Designing a minibinder against a Cof-like hydrolase

The target is a Cof-like hydrolase from Lachnospiraceae, with this sequence: MNIFEKKKIKVKDAVLALDLDGTLTNSKKEITENTIDAIDRFIKAGGTVVLASGRPTFGVTPVANILGLEEKGGYILSYNGGYFFDCKNNKELFIKELTHEYLPVLEEQAKHFGVNLMTYNHDKAYALDIEEPYYTMEVTINKFIRIKADPLTPQITFPIIKCLMTAPGEHLAEVEKEMKKLWDGKLNIVRSEPYFLELTEVGIDKANTITNMTKKLGKDVGNLICCGDGFNDLSMIKAAGIGVAMANAQEKVRQAADYITKSNDEDGIVDVIEKLFYWDR

Its site combines helices, strands and loops, with nonpolar patches among charged side chains. The starting binder is a helical protein of 90 residues: DPDLSDDDLDFIEELLEEVMQFIYRFYLRMNGVNPDDIDDDEFNAQVDEYFDDVDRNLLRELIKIELRKYRDPDETRRAVKDQVDRAMSR

Predicted structure:
């Protein structure tokens, strides 16, 4: 008996949490018409959609717009769980704010190590050095407005969730080691790319946020279906009522999942939605 | 730059154009626009508008970093496109 038959999750009670890249988008970075149509049918049948991403919220909003979540309803989980947003009601439901008193320490450390430091507010990317190539890559990909902020701390008068240190990868690897020693677990420190060191409040986790927000929405965590492909999806997939790995997922992610769907190039999300509909009877 | 030949500079400009188009196609797709529906002249005009001179210069610096590291156009092209693709996948 397959996991969908065993669970018999009703579509109207289902919460479908979808990672973006490698899950919702194919290898061409597109969301196929078949996937858009399947998600639309799922929402119209009363299902709840959550876009789950490591991106800043501004980088997720265009995907929500493609799916029509502002009109149809749906949610954004951004910053790997640091933020949860109701698209239809235009309302922040959760924010895990970086402790503001950390900023002057992080700024001093960035200058000490000779690396760039940046953060976000809506469509703006604030940085010590706006002429640094890795900062520019982030800006041009997400269409951020560049804001030179040196010193950074006095200009950050709004809540932030994440800082990035940016530098060449060999240098940043050493910075990562030293930063982990200095913070002794008081800060979440992750090198997401050789040239990006991500700095967030401890306790930011896709699994914690998706399960807590599922309950806040009046839904049962047993009706949560989580789909993903990367290591940052692993905790969410384990916490779900049905954990789904894409066929293109990392091996450890596939091993942890209850179901392996088709790849992101084979409309794997359509497969999941069709199974939910099929066993809703 | 004293370390870069005229052939290197031509390559940098060629790869810059490829990278800008790659980023802009991603931007269009993420905003629900199929880039293949845009006439080539209009597409190029939109790319030129999307990237200002500061963007272009700093993307050139990214390309130069990888070219100095690999000293090979094919390896440089692969490395730069891979970096941009991974950043678009975060």
């Amino acid at each position: 008996m397959n996991i969908f038959e065993k669970k018999k999750i009703k579509v109207k009670d289902a919460v479908l949490a979808l990672d973006l890249d490698g899950t919702l988008t194919n290898s061409k970075k597109e969301i196929t018409e078949n996937t858009i149509d399947a998600i639309d049918r799922f929402i119209k049948a009363g299902g709840t959609v959550v876009l789950a991403s490591g991106r800043p919220t501004f980088g997720v909003t265009p995907v929500a717009n493609i799916l029509g979540l502002e009109e149809k309803g749906g949610y954004i989980l951004s910053y790997n769980g640091g933020y949860f947003f109701d698209c239809k009601n235009n309302k922040e439901l959760f924010i895990k704010e970086l402790t503001h008193e950390y900023l002057p320490v992080l700024e001093e450390q960035a200058k000490h190590f000779g690396v760039n430091l940046m953060t976000y507010n809506h469509d703006k990317a604030y940085a010590l050095d706006i002429e640094e190539p890795y900062y520019t890559m982030e800006v041009t990909i997400n269409k951020f407005i560049r804001i030179k902020a040196d010193p950074l701390t006095p200009q950050i008068t709004f809540p932030i969730i994440k800082c990035l240190m940016t530098a060449p990868g060999e240098h940043l690897a050493e910075v990562e080691k030293e930063m982990k020693k200095l913070w002794d677990g008081k800060l979440n420190i992750v090198r997401s790319e050789p040239y990006f060191l991500e700095l967030t409040e401890v306790g930011i986790d896709k699994a914690n946020t998706i399960t807590n927000m599922t309950k806040k929405l009046g839904k049962d965590v047993g009706n949560l279906i989580c789909c993903g492909d990367g290591f940052n999806d692993l905790s969410m997939i384990k916490a779900a009522g049905i954990g789904v790995a894409m066929a293109n997922a990392q091996e450890k992610v596939r091993q942890a999942a209850d179901y392996i769907t088709k790849s992101n190039d084979e409309d794997g999300i359509v497969d999941v939605i069709e199974k939910l509909f099929y066993w809703d009877r | 730059d004293p370390d870069l030949s005229d052939d290197d500079l031509d390559f940098i400009e060629e790869l810059l154009e490829e990278v800008m188009q790659f980023i802009y196609r991603f931007y269009l797709r993420m905003n629900g626009v199929n880039p293949d529906d845009i006439d080539d002249d209009e597409f190029n005009a939109q790319v030129d508008e999307y990237f200002d001179d500061v963007d272009r210069n700093l993307l050139r610096e990214l390309i130069k970093i990888e070219l100095r590291k690999y000293r090979d156009p094919d390896e440089t092209r692969r490395a730069v496109k891979d970096q941009v693709d991974r950043a678009m996948s975060r």

All structures and binding effects here are computational predictions, with no experimental measurement behind them. Each mutant is made from and compared with the incumbent, the best design so far. Changes are always to the binder.

1. Q: Binder D55 touches target T140 and forms a salt bridge with R146, while binder L58 rests against target E131 and T136. What does D55Q+L58K do? A: It is predicted to impair binding, and the starting design stays. The mutant cannot be placed reliably, so its contacts are unknown. Losing the salt bridge or lengthening side chain 58 could be responsible.

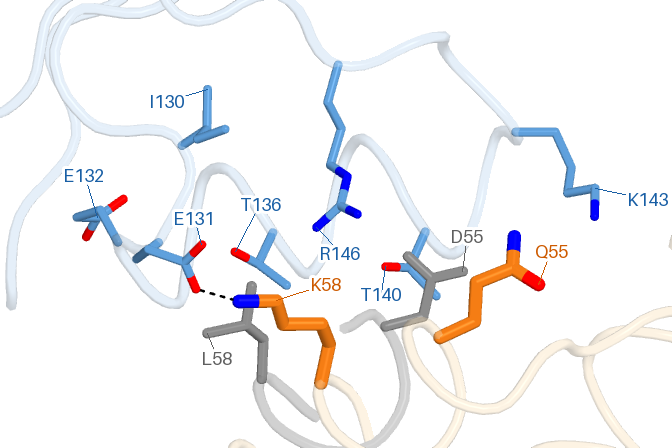
D55Q+L58K near target E131, T136, T140 and R146, with old side chains gray, new ones orange and target residues blue. Dashes in these pictures mark polar contacts in a single prediction; a bond that most other predictions lack is treated as absent in the text.

2. Q: In the binder's fourth helix, Q83 lies against target Y195 and A87 against target M137. How does Q83D+A87R fare? A: Computed binding goes down, and the pair is dropped. No dependable pose emerges. Both changes bring charge to a largely nonpolar patch, a plausible cost that cannot be assigned to either alone.

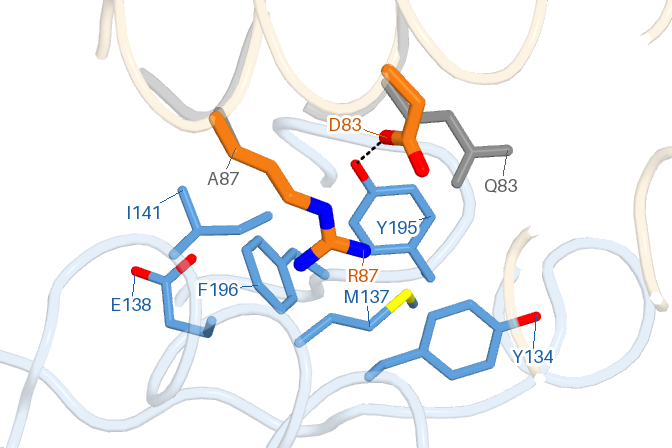
Q83D+A87R with target Y134, M137, Y195 and F196.

3. Q: Binder S89 touches target D21 and hydrogen-bonds to K29. The binder's terminal R90 forms salt bridges with target E138 and E198 and contacts F196, close to the like-charged K162. What follows from S89I+R90A? A: The pair is predicted to be harmless but no improvement, so it is not kept. Both new residues only graze the target around D21 and R55, while binder M30 gains target P62. The tail's polar contacts may be worth less than they appear, perhaps because they compete with water.

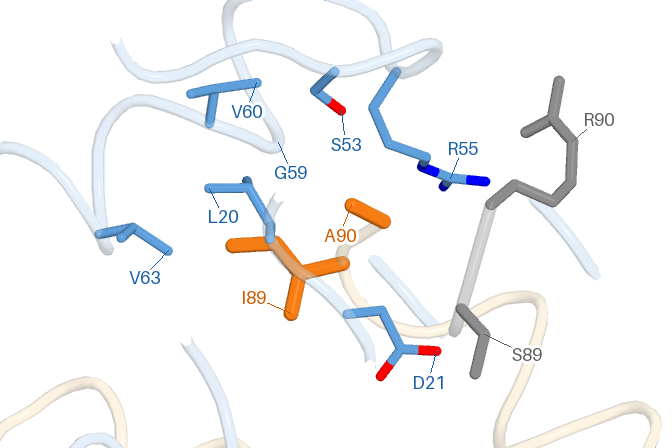
S89I+R90A with target D21, S53, R55 and G59.

4. Q: Binder V84, in the fourth helix, only brushes target M137 and I141. What is the effect of V84I? A: Computed binding stays about level, and valine remains. Isoleucine settles against target I141, but its extra methyl group apparently adds too little to matter here.

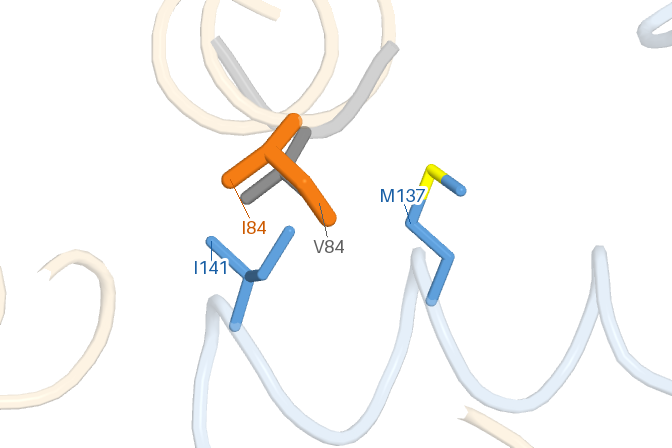
V84I with target M137 and I141.

5. Q: Binder D55 pairs with target R146 and touches T140, and binder S89 meets target D21 and K29. What happens with D55G+S89K? A: This mutant is expected to be a weaker binder and is set aside. Its placement is too uncertain to give contacts. Glycine removes the bridging carboxylate and may loosen the third helix, while lysine could be repelled by target K29.

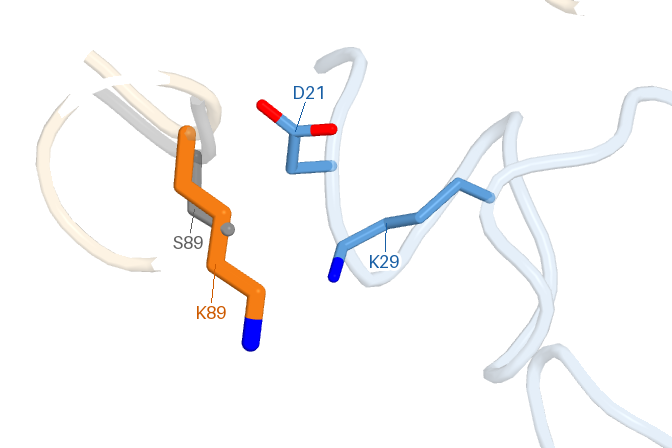
S89K with target D21 and K29.

6. Q: Binder L58 contacts target E131 and T136, and binder R86 forms a salt bridge with target E193. How does L58Y+R86Y compare? A: The pair is predicted to diminish binding, leaving the incumbent in place. There is no trustworthy pose to inspect. A ring may be too bulky at 58, though giving up the charge at 86 could also explain the result.

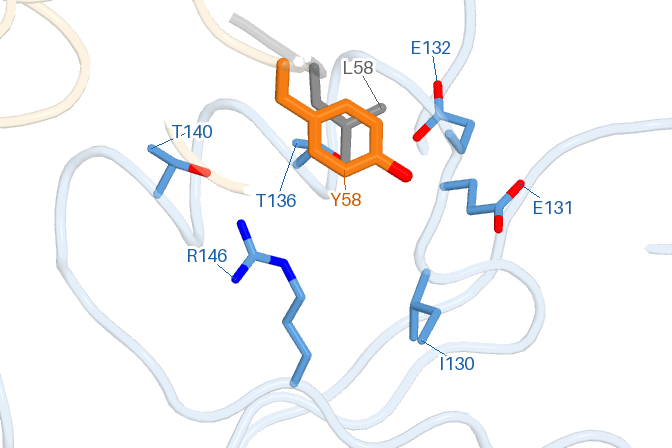
L58Y with target E131, T136 and T140.

7. Q: Binder L58 sits in the third helix, against target E131 and T136. What does L58G do alone? A: It is predicted to improve binding greatly and becomes the incumbent. Glycine makes only glancing contact with target E131, P133 and T136, but binder V54 now reaches target R146 and binder M88 reaches target K29. Glycine usually destabilizes a helix, so the gain suggests that leucine was obstructing a better fit.

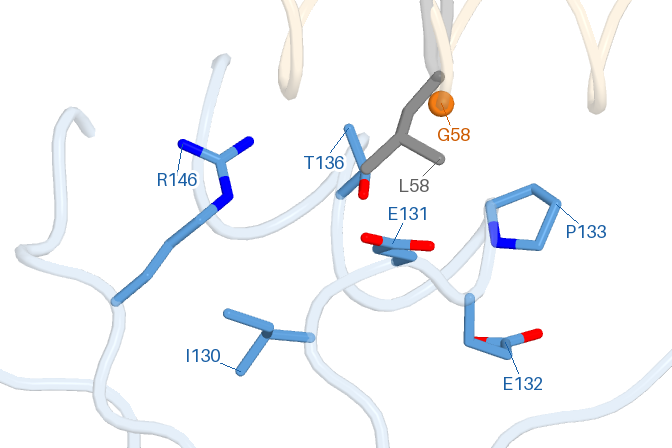
L58G with target E131, P133, T136 and R146.

8. Q: Binder V54 touches target R146, and binder Q83 lies against target Y195, hydrogen-bonding to it through the backbone. What comes of V54Q+Q83M? A: Computed binding goes up, and both changes are carried forward. Q54 still touches target R146, while M83 spans target Y134, M137 and Y195. Binder F26 loses target I141, and binder M88 loses target K29. Flexible, nonpolar methionine plausibly suits its aromatic neighbors, but its share of the gain is not isolated.

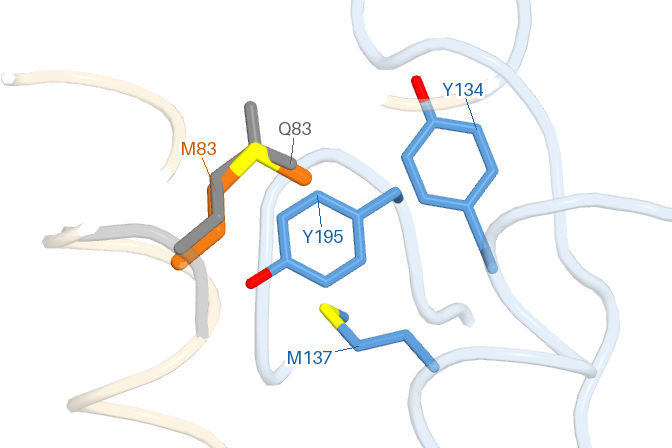
Q83M with target Y134, M137 and Y195.

9. Q: Binder N31, in the first helix, has no lasting target contact, and binder V84 now rests on target I141. What does N31H+V84I bring? A: It is predicted to boost binding substantially and takes over as incumbent. H31 lies against target P62, and I84 against M137. Binder I23, F26 and Y27 gain target T140, I141 and K143 respectively, while the binder gives up D55's hydrogen bond to target T140 and I65's contact with target P133. A histidine ring against proline may help seat the first helix. V84I alone was neutral, but in a different background, so the credit stays with the pair.

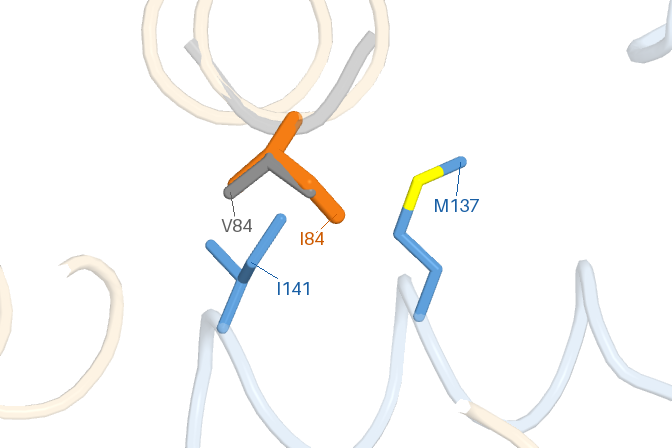
V84I with target M137 and I141.

10. Q: Binder M30 leans on target P62, and binder A87 on target M137. How does M30P+A87Q fare? A: Computed binding falls sharply, and neither change is kept. P30 only skims target K29 and I66. Q87 contacts target M137, I141 and F196 and hydrogen-bonds to Y195, yet binder I23, F26 and Y27 lose their recently gained contacts. Proline may distort the first helix, or glutamine may wedge the surfaces apart.

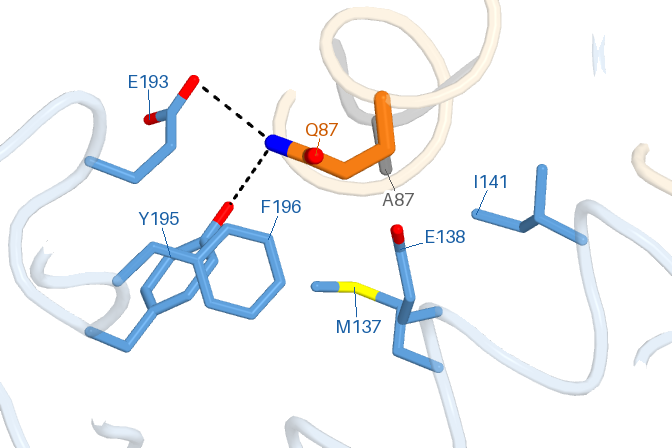
A87Q with target M137, I141, Y195 and F196.

11. Q: Binder G58 lies lightly against target E131, P133 and T136. What is the effect of G58A? A: The change is predicted to be very harmful, so glycine stays. Alanine presses on target T136, and binder E61 loses target P133. Even a methyl group seems to hold the third helix off, which fits the earlier results with leucine, lysine and tyrosine here.

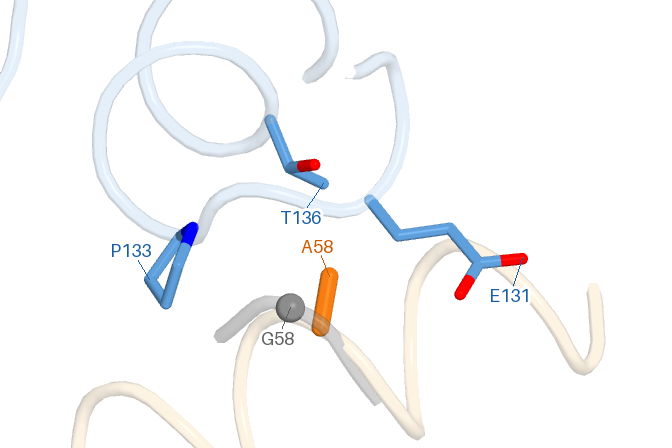
G58A with target E131, P133 and T136.

12. Q: Binder E66, in the third helix, makes faint contact with target Y134. What does E66P do? A: Computed binding is essentially unchanged, and the incumbent stands. Proline has no persistent target contact, while binder I65 gains target Y134. The position seems peripheral, although the contacts do not explain why the helix tolerates proline.

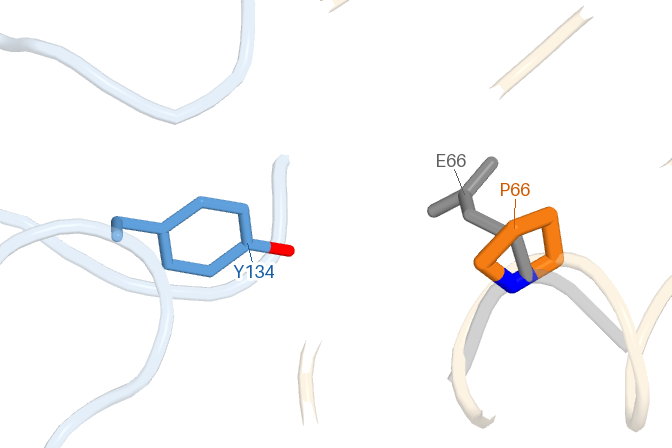
E66P with target Y134.

13. Q: Binder L62 covers target P133 and Y134, and binder R90 pairs with target E138 and E198 beside F196. What follows from L62R+R90F? A: The mutant is expected to be a much weaker binder and is discarded. R62 keeps leucine's partners and adds target M137. F90 lies elsewhere, against target L20, T25 and V63, with a backbone hydrogen bond to S53. Binder I23, F26 and Y27 lose target T140, I141 and K143. Since R90A was tolerated alongside S89I, charge at 62 or a relocated bulky tail seems a likelier cause than the missing salt bridges alone.

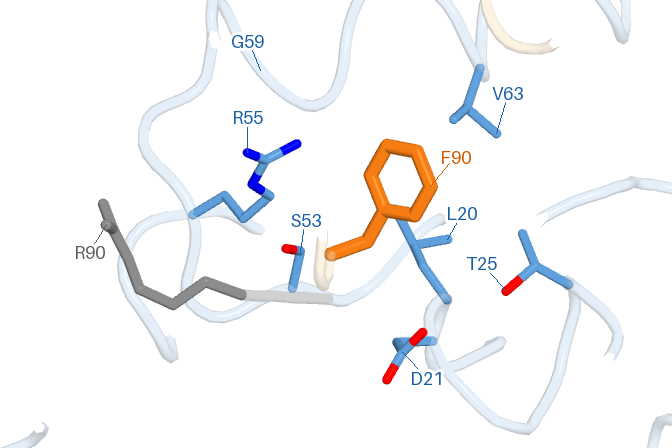
R90F with target L20, T25, S53 and V63, the old binder laid onto the new pose.

14. Q: Binder I23, in the first helix, contacts target T140 and I141. What happens with I23V? A: It is predicted to impair binding severely, and isoleucine is retained. Valine keeps target I141 but not T140. Binder F26 and Y27 lose target I141 and K143, and binder Y50 loses its hydrogen bond to the target T140 backbone. Isoleucine's extra reach appears to support this whole cluster.

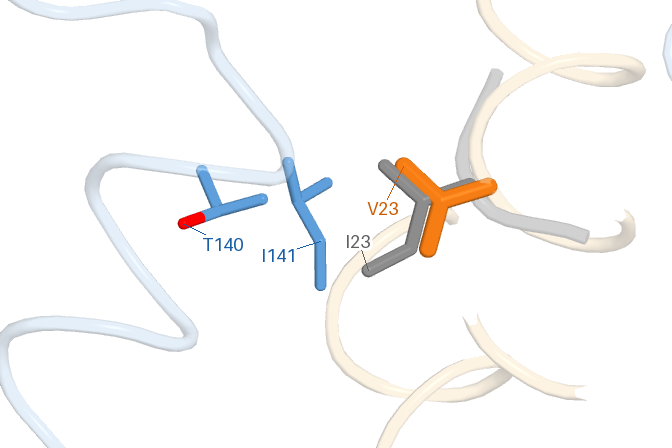
I23V with target T140 and I141.

15. Q: Binder M30 touches target P62, and binder M83 spans target Y134, M137 and Y195. How does M30Y+M83L compare? A: Computed binding drops steeply, so both methionines stay. Y30 contacts target R55, P62 and V63 and hydrogen-bonds to the G59 backbone, but L83 no longer reaches target Y134. Binder L59 loses target T136, and binder S89 loses target D21. The ring may displace the tail, or branched leucine may fit its patch less well.

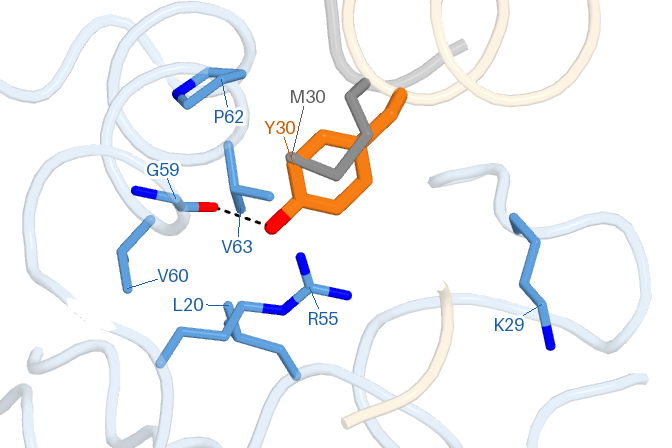
M30Y with target R55, G59, P62 and V63.

16. Q: Binder F26 rests against target K29 and I141, and binder M30 against target P62. What does F26I+M30E do? A: The pair is predicted to diminish binding markedly and is not adopted. I26 keeps only target K29. E30 forms a salt bridge with target R55 but approaches the like-charged D21, and binder I23 and Y50 lose side-chain contact with target T140. The new ion pair probably cannot repay the lost nonpolar contact.

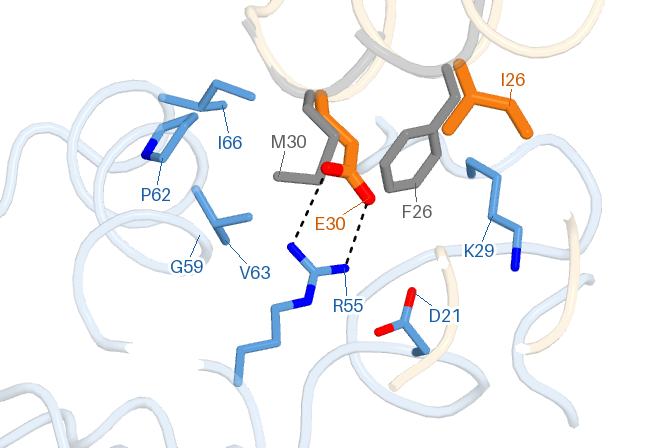
F26I+M30E with target D21, K29, R55 and P62.

The best design is mutant 9, which carries N31H+V54Q+L58G+Q83M+V84I. It has a confidently modelled interface and is expected to be a much stronger binder than the start. Its sequence is: DPDLSDDDLDFIEELLEEVMQFIYRFYLRMHGVNPDDIDDDEFNAQVDEYFDDQDRNGLRELIKIELRKYRDPDETRRAVKDMIDRAMSR

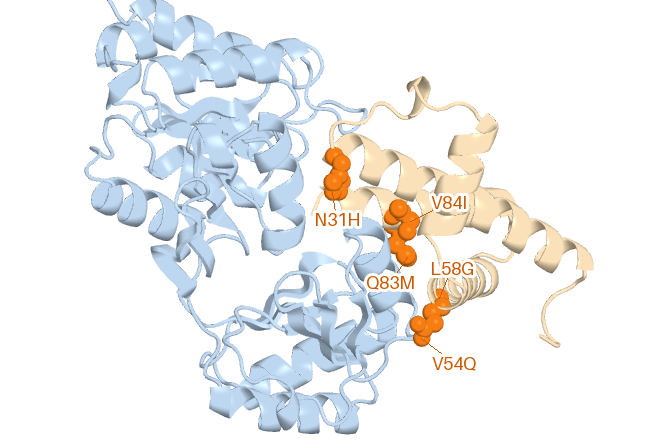
The final complex, with the target pale blue, the binder pale orange and side chains that differ from the start as orange spheres.

The predictions favor a close fit against the target helix running from P133 to I141. Single changes give the clearest guidance: glycine at binder 58, facing target T136, and isoleucine rather than valine at binder 23, against target T140 and I141. Around these, the favored design places aromatic F26, Y27 and Y50 near target I141 and K143, and nonpolar L62, M83, I84 and small A87 along the patch formed by target P133, Y134, M137 and Y195. Binder M30 and H31 cover target P62. Support for these choices comes from modelled contacts and paired changes, so it is less certain.

Binder R29, D55, D85 and R86 complement target E30, R146, K29 and E193 in charge, though none is tested alone. Binder 66 appears tolerant, and the tail accepts S89I+R90A in the starting design. The predictions argue against any side chain at 58 and against shortening 23. More tentatively, they disfavor charge at 62, 83 or 87, proline, tyrosine or glutamate at 30, and new contacts that come at the expense of the first helix's fit.